Student: A histidine with two more clustered beside it stands out in this site on a DinB family protein from Deinococci. The target sequence is: MDTEAFYRYLTQARRQLWTTLRAMPDEALSQAVIPTEGARCIKDLVKHVAIVEDGWFRLDLLGQPLVLETFGGEPTSADAYWHHQDEPLESLLAYWEAVESDTLGRWPELMDVVSADRRVPVSEDRLETLSADEVIWHVMQHEVRHTAQVVQMIRLLGRQPPALDLVFLTAH

The starting design, a helical minibinder, is: MSPSDRERLAERLDALFEAARELMRQAGTERDRSTTMFRAYRLLEYLDLTDEQAEEAKRKLERIFEEIEAEIEARR

Backbone model:
């Protein structure tokens, strides 16, 4: 499965997740349900997944401004970057959908960057690097990892989690 | 975590904090500083931190950024 095929699977998984989240009480989405996860809630993780794709794809691969800027956000503090419990769910999902739409619309440009074999700095001193292809896989794996955390939080809140497994979505 | 793994993590965190200071001082505009802050917060995930360790590191980065902003303002 190439990167575009896997990204399109993720877009399908997002719709399943978003449908489930929209059916939940807003207060539950803002609740810290796992004590060892600090103050993190479902809303925090949802925004975080979108921010990480936005950052890596726009800033580091495409040389474009963040989609976040058109949503009035500049996460210049730790709280603004990580803590979103007070944001309405629909605002968070509108941002994520805008990131997705921009990513899909620019997918040919992402592939041009992959084909150019450019090294992407990934450490603060900028000496450690990845290929663009590895960065794309990192972002997608990062989403899968945090979506698993969200699914666990949904279960802890007493709700039926969405069916996100690749085998169930790709067979449709 | 082994004692040598803990020492390596501490060294990587220190390196990240010092690089963040340097990049913030080098940033020519408020936007460049904002981009530096964004990237630094994002890069903490490479350090395989527990959520508690990550929260502490984020707060330290924020203090570093506030210190540099104050230095810039004082030099104005």
């Amino acid at each position: 499965m190439d990167t575009e095929a896997f990204y399109r699977y993720l877009t399908q998984a997002r719709r399943q997740l978003w449908t489930t989240l929209r059916a939940m009480p807003d207060e539950a989405l803002s609740q810290a349900v796992i004590p060892t996860e600090g103050a993190r809630c479902i809303k925090d993780l949802v925004k975080h997944v979108a921010i990480v794709e936005d950052g890596w794809f726009r800033l580091d691969l495409l040389g474009q401004p963040l989609v976040l800027e058109t949503f009035g956000g500049e996460p210049t503090s730790a709280d603004a970057y990580w803590h979103h419990q007070d944001e309405p769910l629909e605002s968070l999902l509108a941002y994520w959908e805008a990131v997705e739409s921009d990513t899909l619309g620019r997918w040919p440009e992402l592939m041009d960057v992959v084909s150019a074999d450019r090294r992407v700095p990934v450490s603060e001193d900028r000496l450690e690097t990845l290929s663009a292809d590895e960065v794309i896989w990192h972002v997608m794996q990062h989403e899968v990892r945090h979506t698993a955390q969200v699914v666990q939080m949904i279960r802890l809140l007493g709700r039926q989690p969405p069916a996100l497994d690749l085998v169930f979505l790709t067979a449709h | 975590m082994s004692p040598s793994d803990r020492e390596r993590l501490a060294e990587r965190l220190d390196a990240l904090f010092e690089a963040a200071r340097e990049l913030m001082r080098q940033a020519g505009t408020e936007r460049d500083r904002s981009t530096t802050m964004f990237r630094a917060y994002r890069l903490l995930e490479y350090l395989d931190l527990t959520d508690e360790q990550a929260e502490e590191a984020k707060r330290k980065l924020e203090r570093i950024f506030e210190e540099i902003e104050a230095e810039i303002e004082a030099r104005r």

How does it sit against that histidine?

Tutor: The binder's Glu45 hydrogen-bonds to it, the target's His48. Also on the binder's second helix, Phe38 and Tyr41 lie against the target, while Arg39 and Arg42 form salt bridges with the target's Asp60. All structures and outcomes here are computed rather than measured, so real binding may differ. Each variant carries edits to the parent sequence, meaning the best binder so far.

Student: How does Ser34→Pro affect the thermodynamic favourability of binding?

Tutor: It is predicted to go down. The serine, on helix 2, only grazes the target's Thr76. Proline meets the target's Glu74, but the binder's Arg31 loses its salt bridge to the target's Glu69, and its Phe38 loses touch with the target's Pro75. Proline's rigid backbone may disturb this stretch of helix.

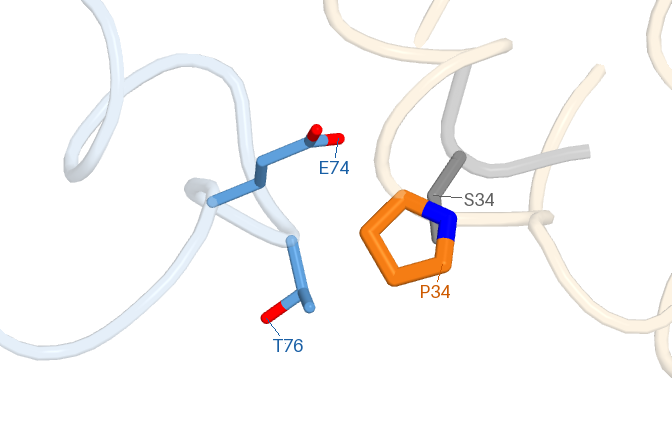
Ser34→Pro near the target's Glu74 and Thr76, with the old side chain gray, the new one orange and target residues blue. In every panel, a dashed line is a polar contact in that particular model; the discussion ignores those that don't recur across predictions.

Student: What does Leu16→Asp/Phe38→Leu/Tyr41→Ile/Arg42→Val do to affinity?

Tutor: Predicted affinity falls sharply, and no reliable complex emerges. Leu16 hardly reaches the target, but Phe38 fills a pocket formed by the target's Ile51, Gly55, Leu59, Leu66, Pro75 and Tyr81. Tyr41 lies along the target's Thr76 to Ala78, hydrogen-bonding to the backbone. Both rings go, along with Arg42's salt bridge, so no single edit can be blamed.

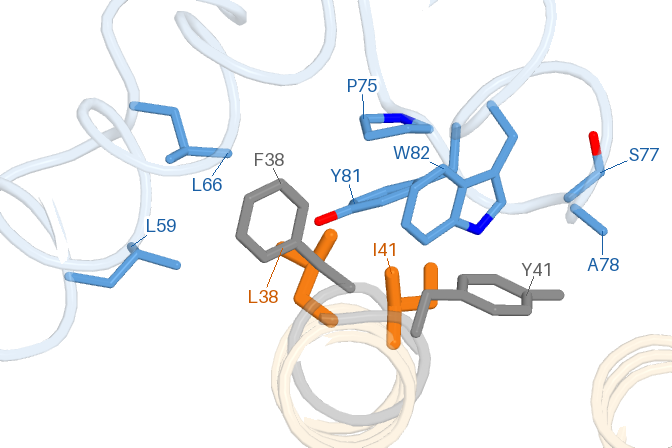
Phe38→Leu and Tyr41→Ile laid onto the parent's pose, near the target's Leu59, Pro75, Ala78 and Tyr81.

Student: Which direction does binding move with Arg39→Met?

Tutor: Steeply downward in the prediction, which finds no dependable placement. Methionine is long and flexible but uncharged, so it cannot pair with the target's Asp60. That salt bridge seems to anchor the helix.

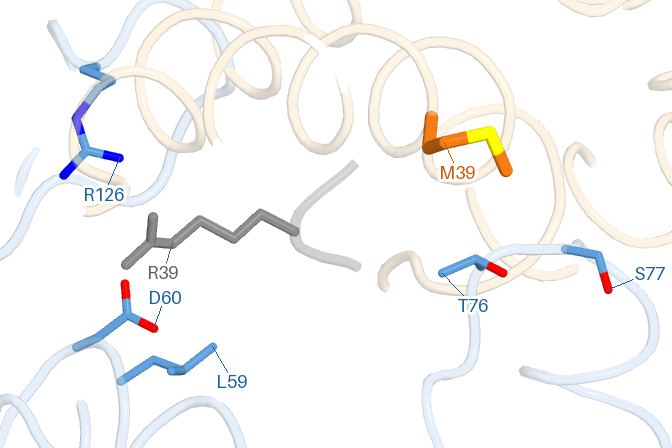
Arg39→Met laid onto the parent's pose, near the target's Leu59, Asp60 and Arg126.

Student: How favourable is binding with Ser34→Glu/Arg39→Glu?

Tutor: Far less so, as modelled, and the pose is uncertain. Position 39 now offers a negative charge to the target's Asp60, which probably repels it. Losing the arginine is already costly alone, so we learn little about Glu34.

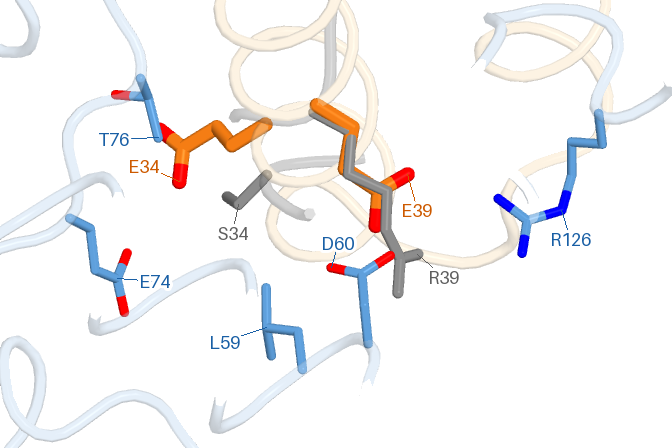
Ser34→Glu/Arg39→Glu laid onto the parent's pose, near the target's Asp60, Glu74 and Thr76.

Student: What does Glu45→Arg do to the binder's affinity?

Tutor: It greatly lowers the computed affinity and leaves no convincing arrangement. The glutamate hydrogen-bonds to the target's His48 and rests against its Trp82. Arginine is longer and positive, presumably a poor match for the histidines and the target's nearby Arg145.

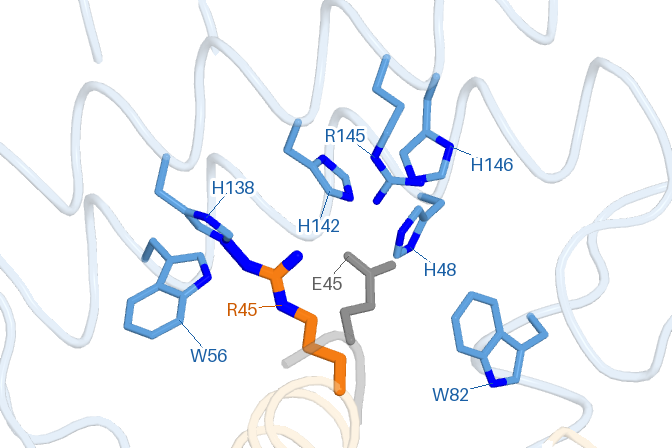
Glu45→Arg with the target's His48, Trp82, His142, Arg145 and His146.

Student: Which way does binding go with Phe65→Tyr?

Tutor: Upward, by prediction. The phenylalanine on helix 3 has no consistent contact with the target, whereas tyrosine reaches the target's Thr76. The added hydroxyl may suit this polar edge of the site. Tyr65 joins the parent sequence.

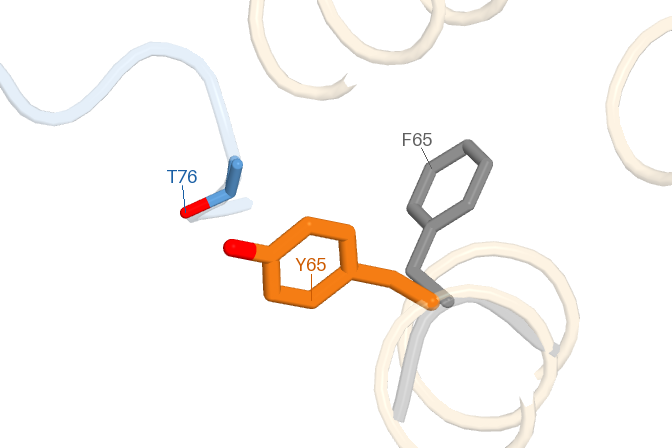
Phe65→Tyr beside the target's Thr76, with the old binder laid onto the new pose.

Student: How is favourability affected by Ala15→Asp/Ala19→Phe/Phe38→Tyr/Glu55→Leu?

Tutor: It is expected to go down. Tyr38 keeps only the target's Pro75 and Tyr81 from the phenylalanine's pocket, perhaps because a hydroxyl fits badly among hydrophobic side chains. Asp15 brings a like charge near the target's Glu124, which position 19 touches either way. Leu55 trades a hydrogen bond to the target's His83 for contact with its Trp82. Several of these could contribute.

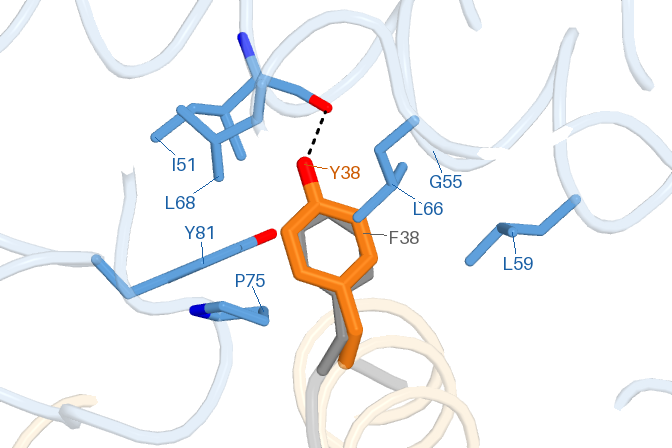
Phe38→Tyr among the target's Ile51, Leu59, Leu66, Pro75 and Tyr81.

Student: What happens to affinity with Lys58→Gln?

Tutor: Nothing meaningful; predicted affinity holds steady. Either side chain on helix 3 leans against the target's Ala78 and Trp82, so the charge appears dispensable. The parent keeps its lysine.

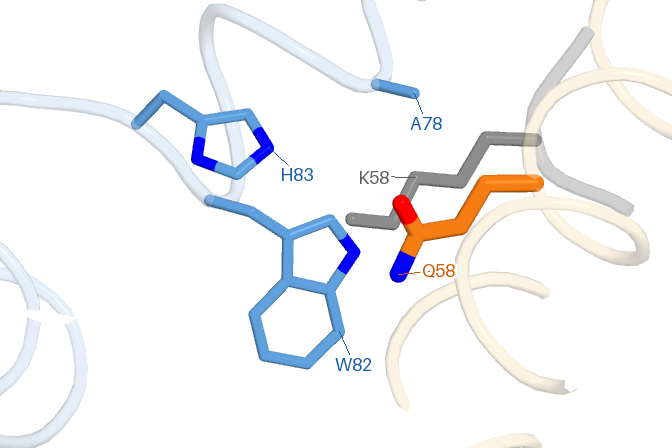
Lys58→Gln with the target's Ala78, Trp82 and His83.

Student: Where does Ser34→Val/Tyr65→Thr take binding?

Tutor: Downward, in the model. Valine touches the target's Pro75, as serine does in the current parent. Threonine gives up the tyrosine's contact with the target's Thr76, and the binder's Arg59 loses a salt bridge to the target's Asp79. Removing the tyrosine is a plausible cause, though valine may share the cost.

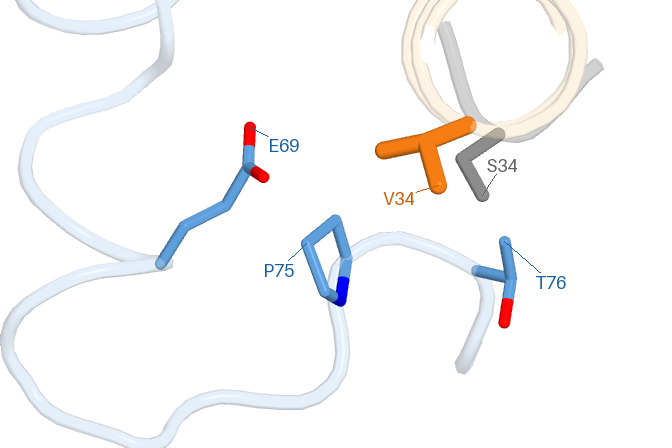
Ser34→Val near the target's Glu69, Pro75 and Thr76.

Student: How does Leu44→Arg affect the favourability of binding?

Tutor: The predicted favourability drops a long way. Leucine, on helix 2, just brushes the target's Trp82. Arginine presses against it and gains a salt bridge and a backbone hydrogen bond with the target's Glu37. But the binder shifts, and its Tyr41 loses both the target's Thr76 and the hydrogen bond to the target's Ala78. The new contacts apparently cost more than they return.

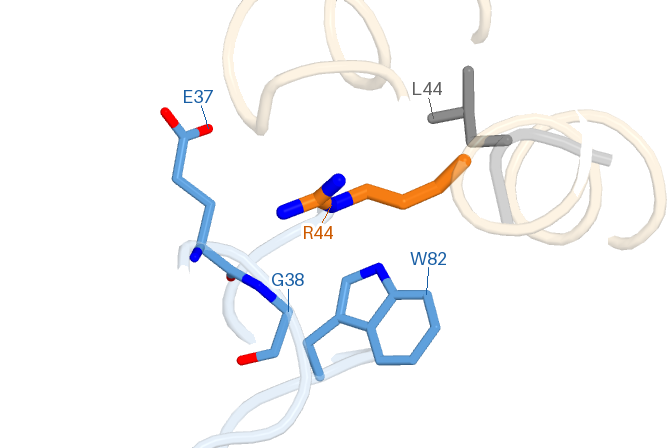
Leu44→Arg with the target's Glu37, Gly38 and Trp82.

Student: What does Arg31→Tyr/Arg42→Gly do to affinity?

Tutor: It lowers the expected affinity severely, with no trustworthy pose. In this parent, Arg31 touches the target's Pro65, while Arg42 lies against the target's Trp56 and pairs with its Asp60. Glycine can do neither and tends to destabilize helices, making it the likelier culprit, though the edits come together.

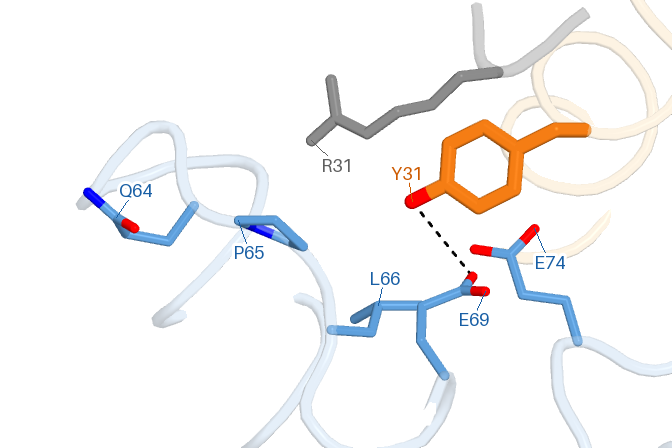
Arg31→Tyr near the target's Gln64, Pro65, Leu66 and Glu69.

Student: Which direction does binding move with Arg31→His?

Tutor: Nowhere; the prediction stays flat. Histidine lets go of the target's Pro65 and only skims its Glu69, so this arginine seems to contribute little. The parent is unchanged.

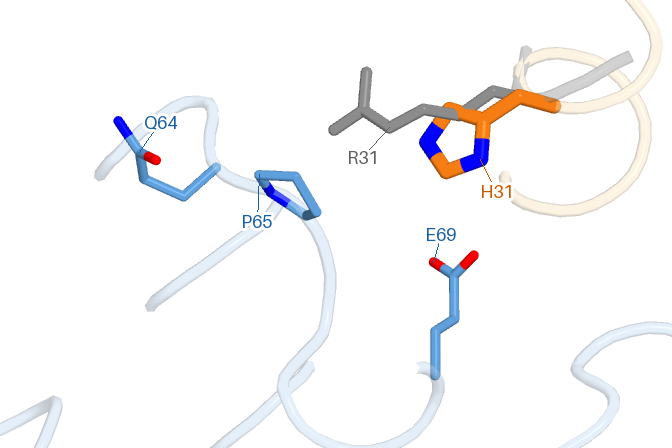
Arg31→His near the target's Gln64, Pro65 and Glu69.

Student: How does favourability respond to Arg39→Tyr?

Tutor: It is computed to fall steeply, and the binder finds no settled position. Tyrosine removes a like charge from beside the target's Arg126, but also the salt bridge to its Asp60. As with methionine, a large neutral side chain seems no substitute for the charge.

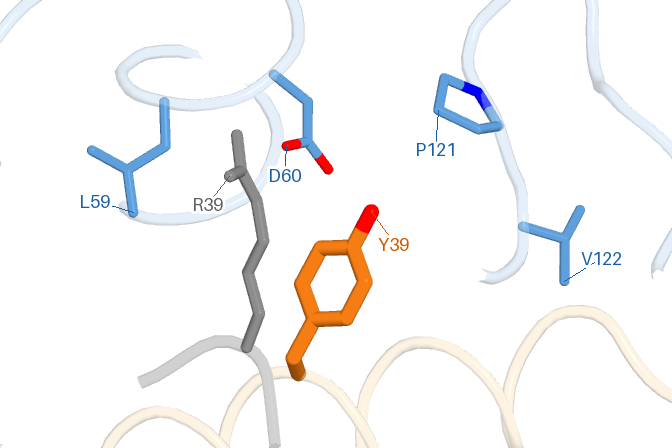
Arg39→Tyr with the target's Leu59, Asp60, Pro121 and Val122.

Student: What does Leu16→Lys/Arg42→Gly/Leu43→Val/Glu45→Ser do to affinity?

Tutor: Modelled affinity is much lower, without a credible complex. Leu16 is marginal, and Leu43 lies against the target's Ser123 and Glu124. Glycine removes a salt bridge to the target's Asp60, and serine is probably too short to reach its His48. Their separate costs are unknown.

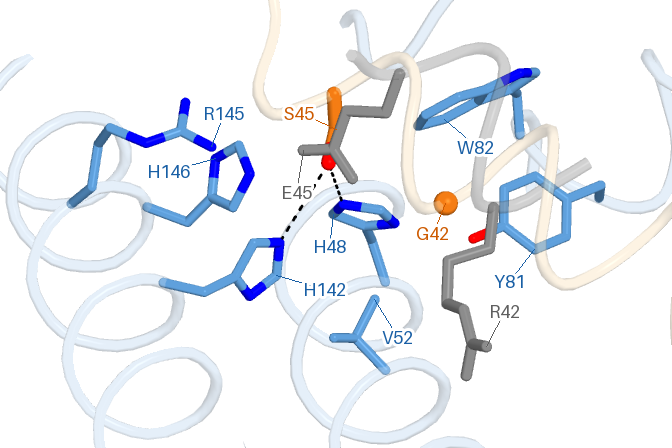
Arg42→Gly and Glu45→Ser near the target's His48, Val52, Tyr81 and Trp82.

Student: Which way does binding move with Leu23→Lys/Ser34→Ala/Asp51→Pro/Lys58→Gln?

Tutor: Upward, as predicted, and all four edits enter the parent sequence. On helix 3, Pro51 exchanges a hydrogen bond to the backbone of the target's Ala39 for a fit against its Glu37 and Gly38. Removing a negative charge near that glutamate may help. Ala34 makes only light contact, Lys23 comes near the target's like-charged Arg126, and Gln58 stays against the target's Trp82. Gln58 makes little difference alone, so the gain probably involves the others.

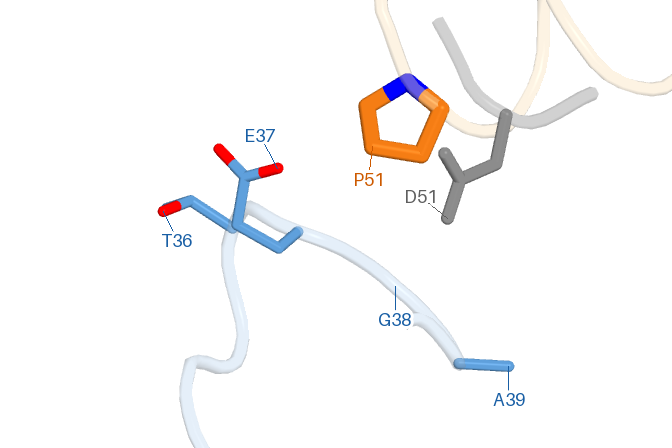
Asp51→Pro beside the target's Thr36, Glu37, Gly38 and Ala39.

Student: How favourable is binding after Leu16→Met/Phe38→Ile/Arg39→Ser/Glu45→Tyr?

Tutor: Much less so by prediction, with no well-defined pose. In this parent, Glu45 hydrogen-bonds to the target's His48, His142 and His146 and pairs with its Arg145, a network tyrosine is unlikely to reproduce. Leu16 offers little contact, but Phe38's ring and Arg39's charge also disappear, so there are several possible causes.

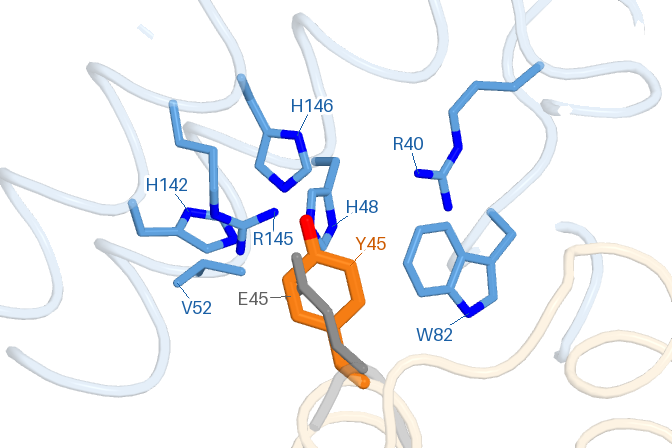
Glu45→Tyr laid onto the parent's pose, near the target's His48, His142, Arg145 and His146.

Student: What does Arg42→Met/Glu55→Lys do to affinity?

Tutor: It lowers the predicted affinity, although the binder still docks. Met42 nestles against the target's Gly55, Trp56 and Tyr81 but cannot pair with its Asp60. Lys55 loses the hydrogen bond to the target's His83. A long side chain at position 42 may preserve the fit, yet the added hydrophobic contact apparently fails to repay the polar losses.

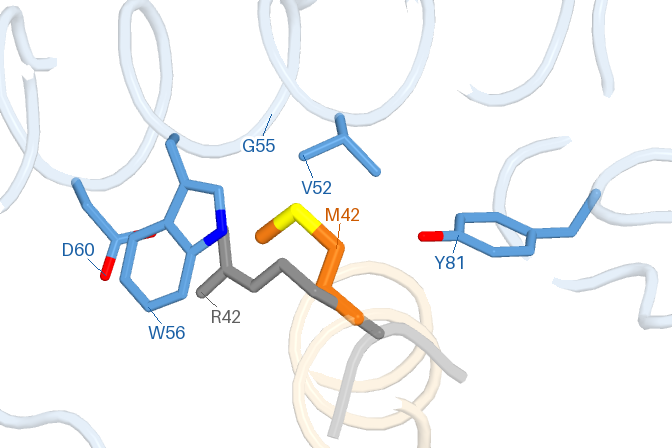
Arg42→Met among the target's Val52, Gly55, Trp56, Asp60 and Tyr81.

Student: Which direction does binding move with Leu9→Val/Leu43→Asp?

Tutor: Upward in the prediction, so both edits are kept. Position 9, on helix 1, has no lasting target contact either way. Asp43 retains leucine's contact with the target's Ser123 and hydrogen-bonds to the backbone of its Glu124, despite the like charges of that residue and the target's Asp125. Elsewhere, the binder's Gln58 gains a hydrogen bond while its Tyr46 loses such bonds. Asp43's backbone bond may explain the gain, but the edit is not isolated.

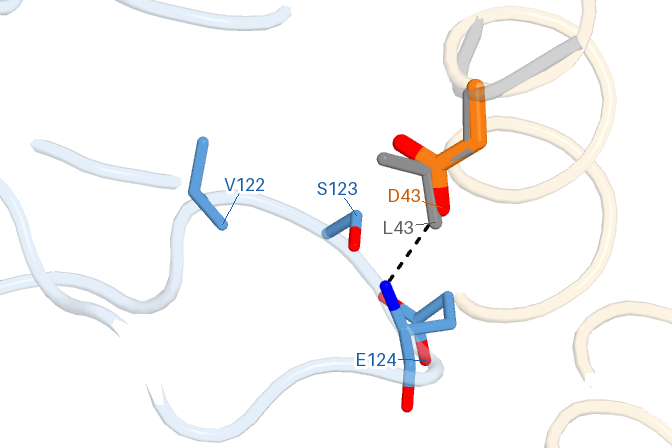
Leu43→Asp beside the target's Val122, Ser123 and Glu124.

Student: Which design comes out best overall?

Tutor: That last variant, carrying Leu9→Val/Leu23→Lys/Ser34→Ala/Leu43→Asp/Asp51→Pro/Lys58→Gln/Phe65→Tyr. It is predicted to bind far better than the start, with a confidently modelled interface. Its sequence is: MSPSDRERVAERLDALFEAAREKMRQAGTERDRATTMFRAYRDLEYLDLTPEQAEEAQRKLERIYEEIEAEIEARR

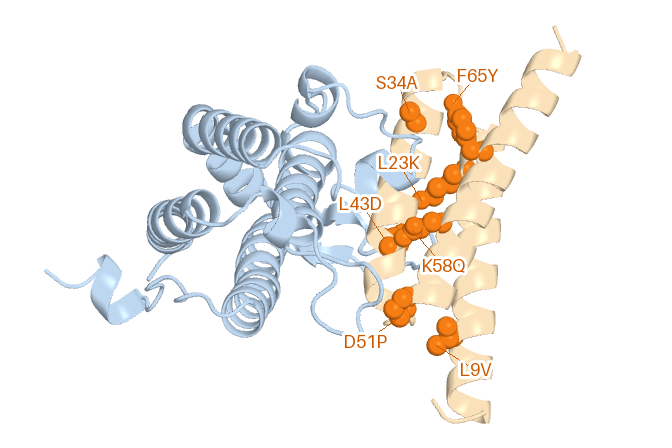
The whole final complex, with the target pale blue, the binder pale orange and side chains that differ from the start as orange spheres.

Student: So what does this target want from a binder?

Tutor: The predictions favour keeping the central contacts of helix 2. The clearest needs are Arg39, a positive charge for the target's Asp60, and Glu45, an acid for the target's histidines and Arg145. They also favour Phe38 in the hydrophobic pocket, Tyr41 along the loop at the target's Thr76, and Arg42 beside the target's Trp56 and Asp60, although those positions change only alongside others.

The predicted gains come around that core: Tyr65 reaching the target's Thr76 and, less certainly, Pro51 against the target's Glu37 and Gly38 and Asp43 bonding to the backbone of the target's Glu124. The binder's positions 31 and 58 tolerate the substitutions tried alone. The predictions argue against removing the positive charge at 39, reversing the charge at 45, putting proline at 34, or adding arginine at 44, where new contacts come with a displaced binder.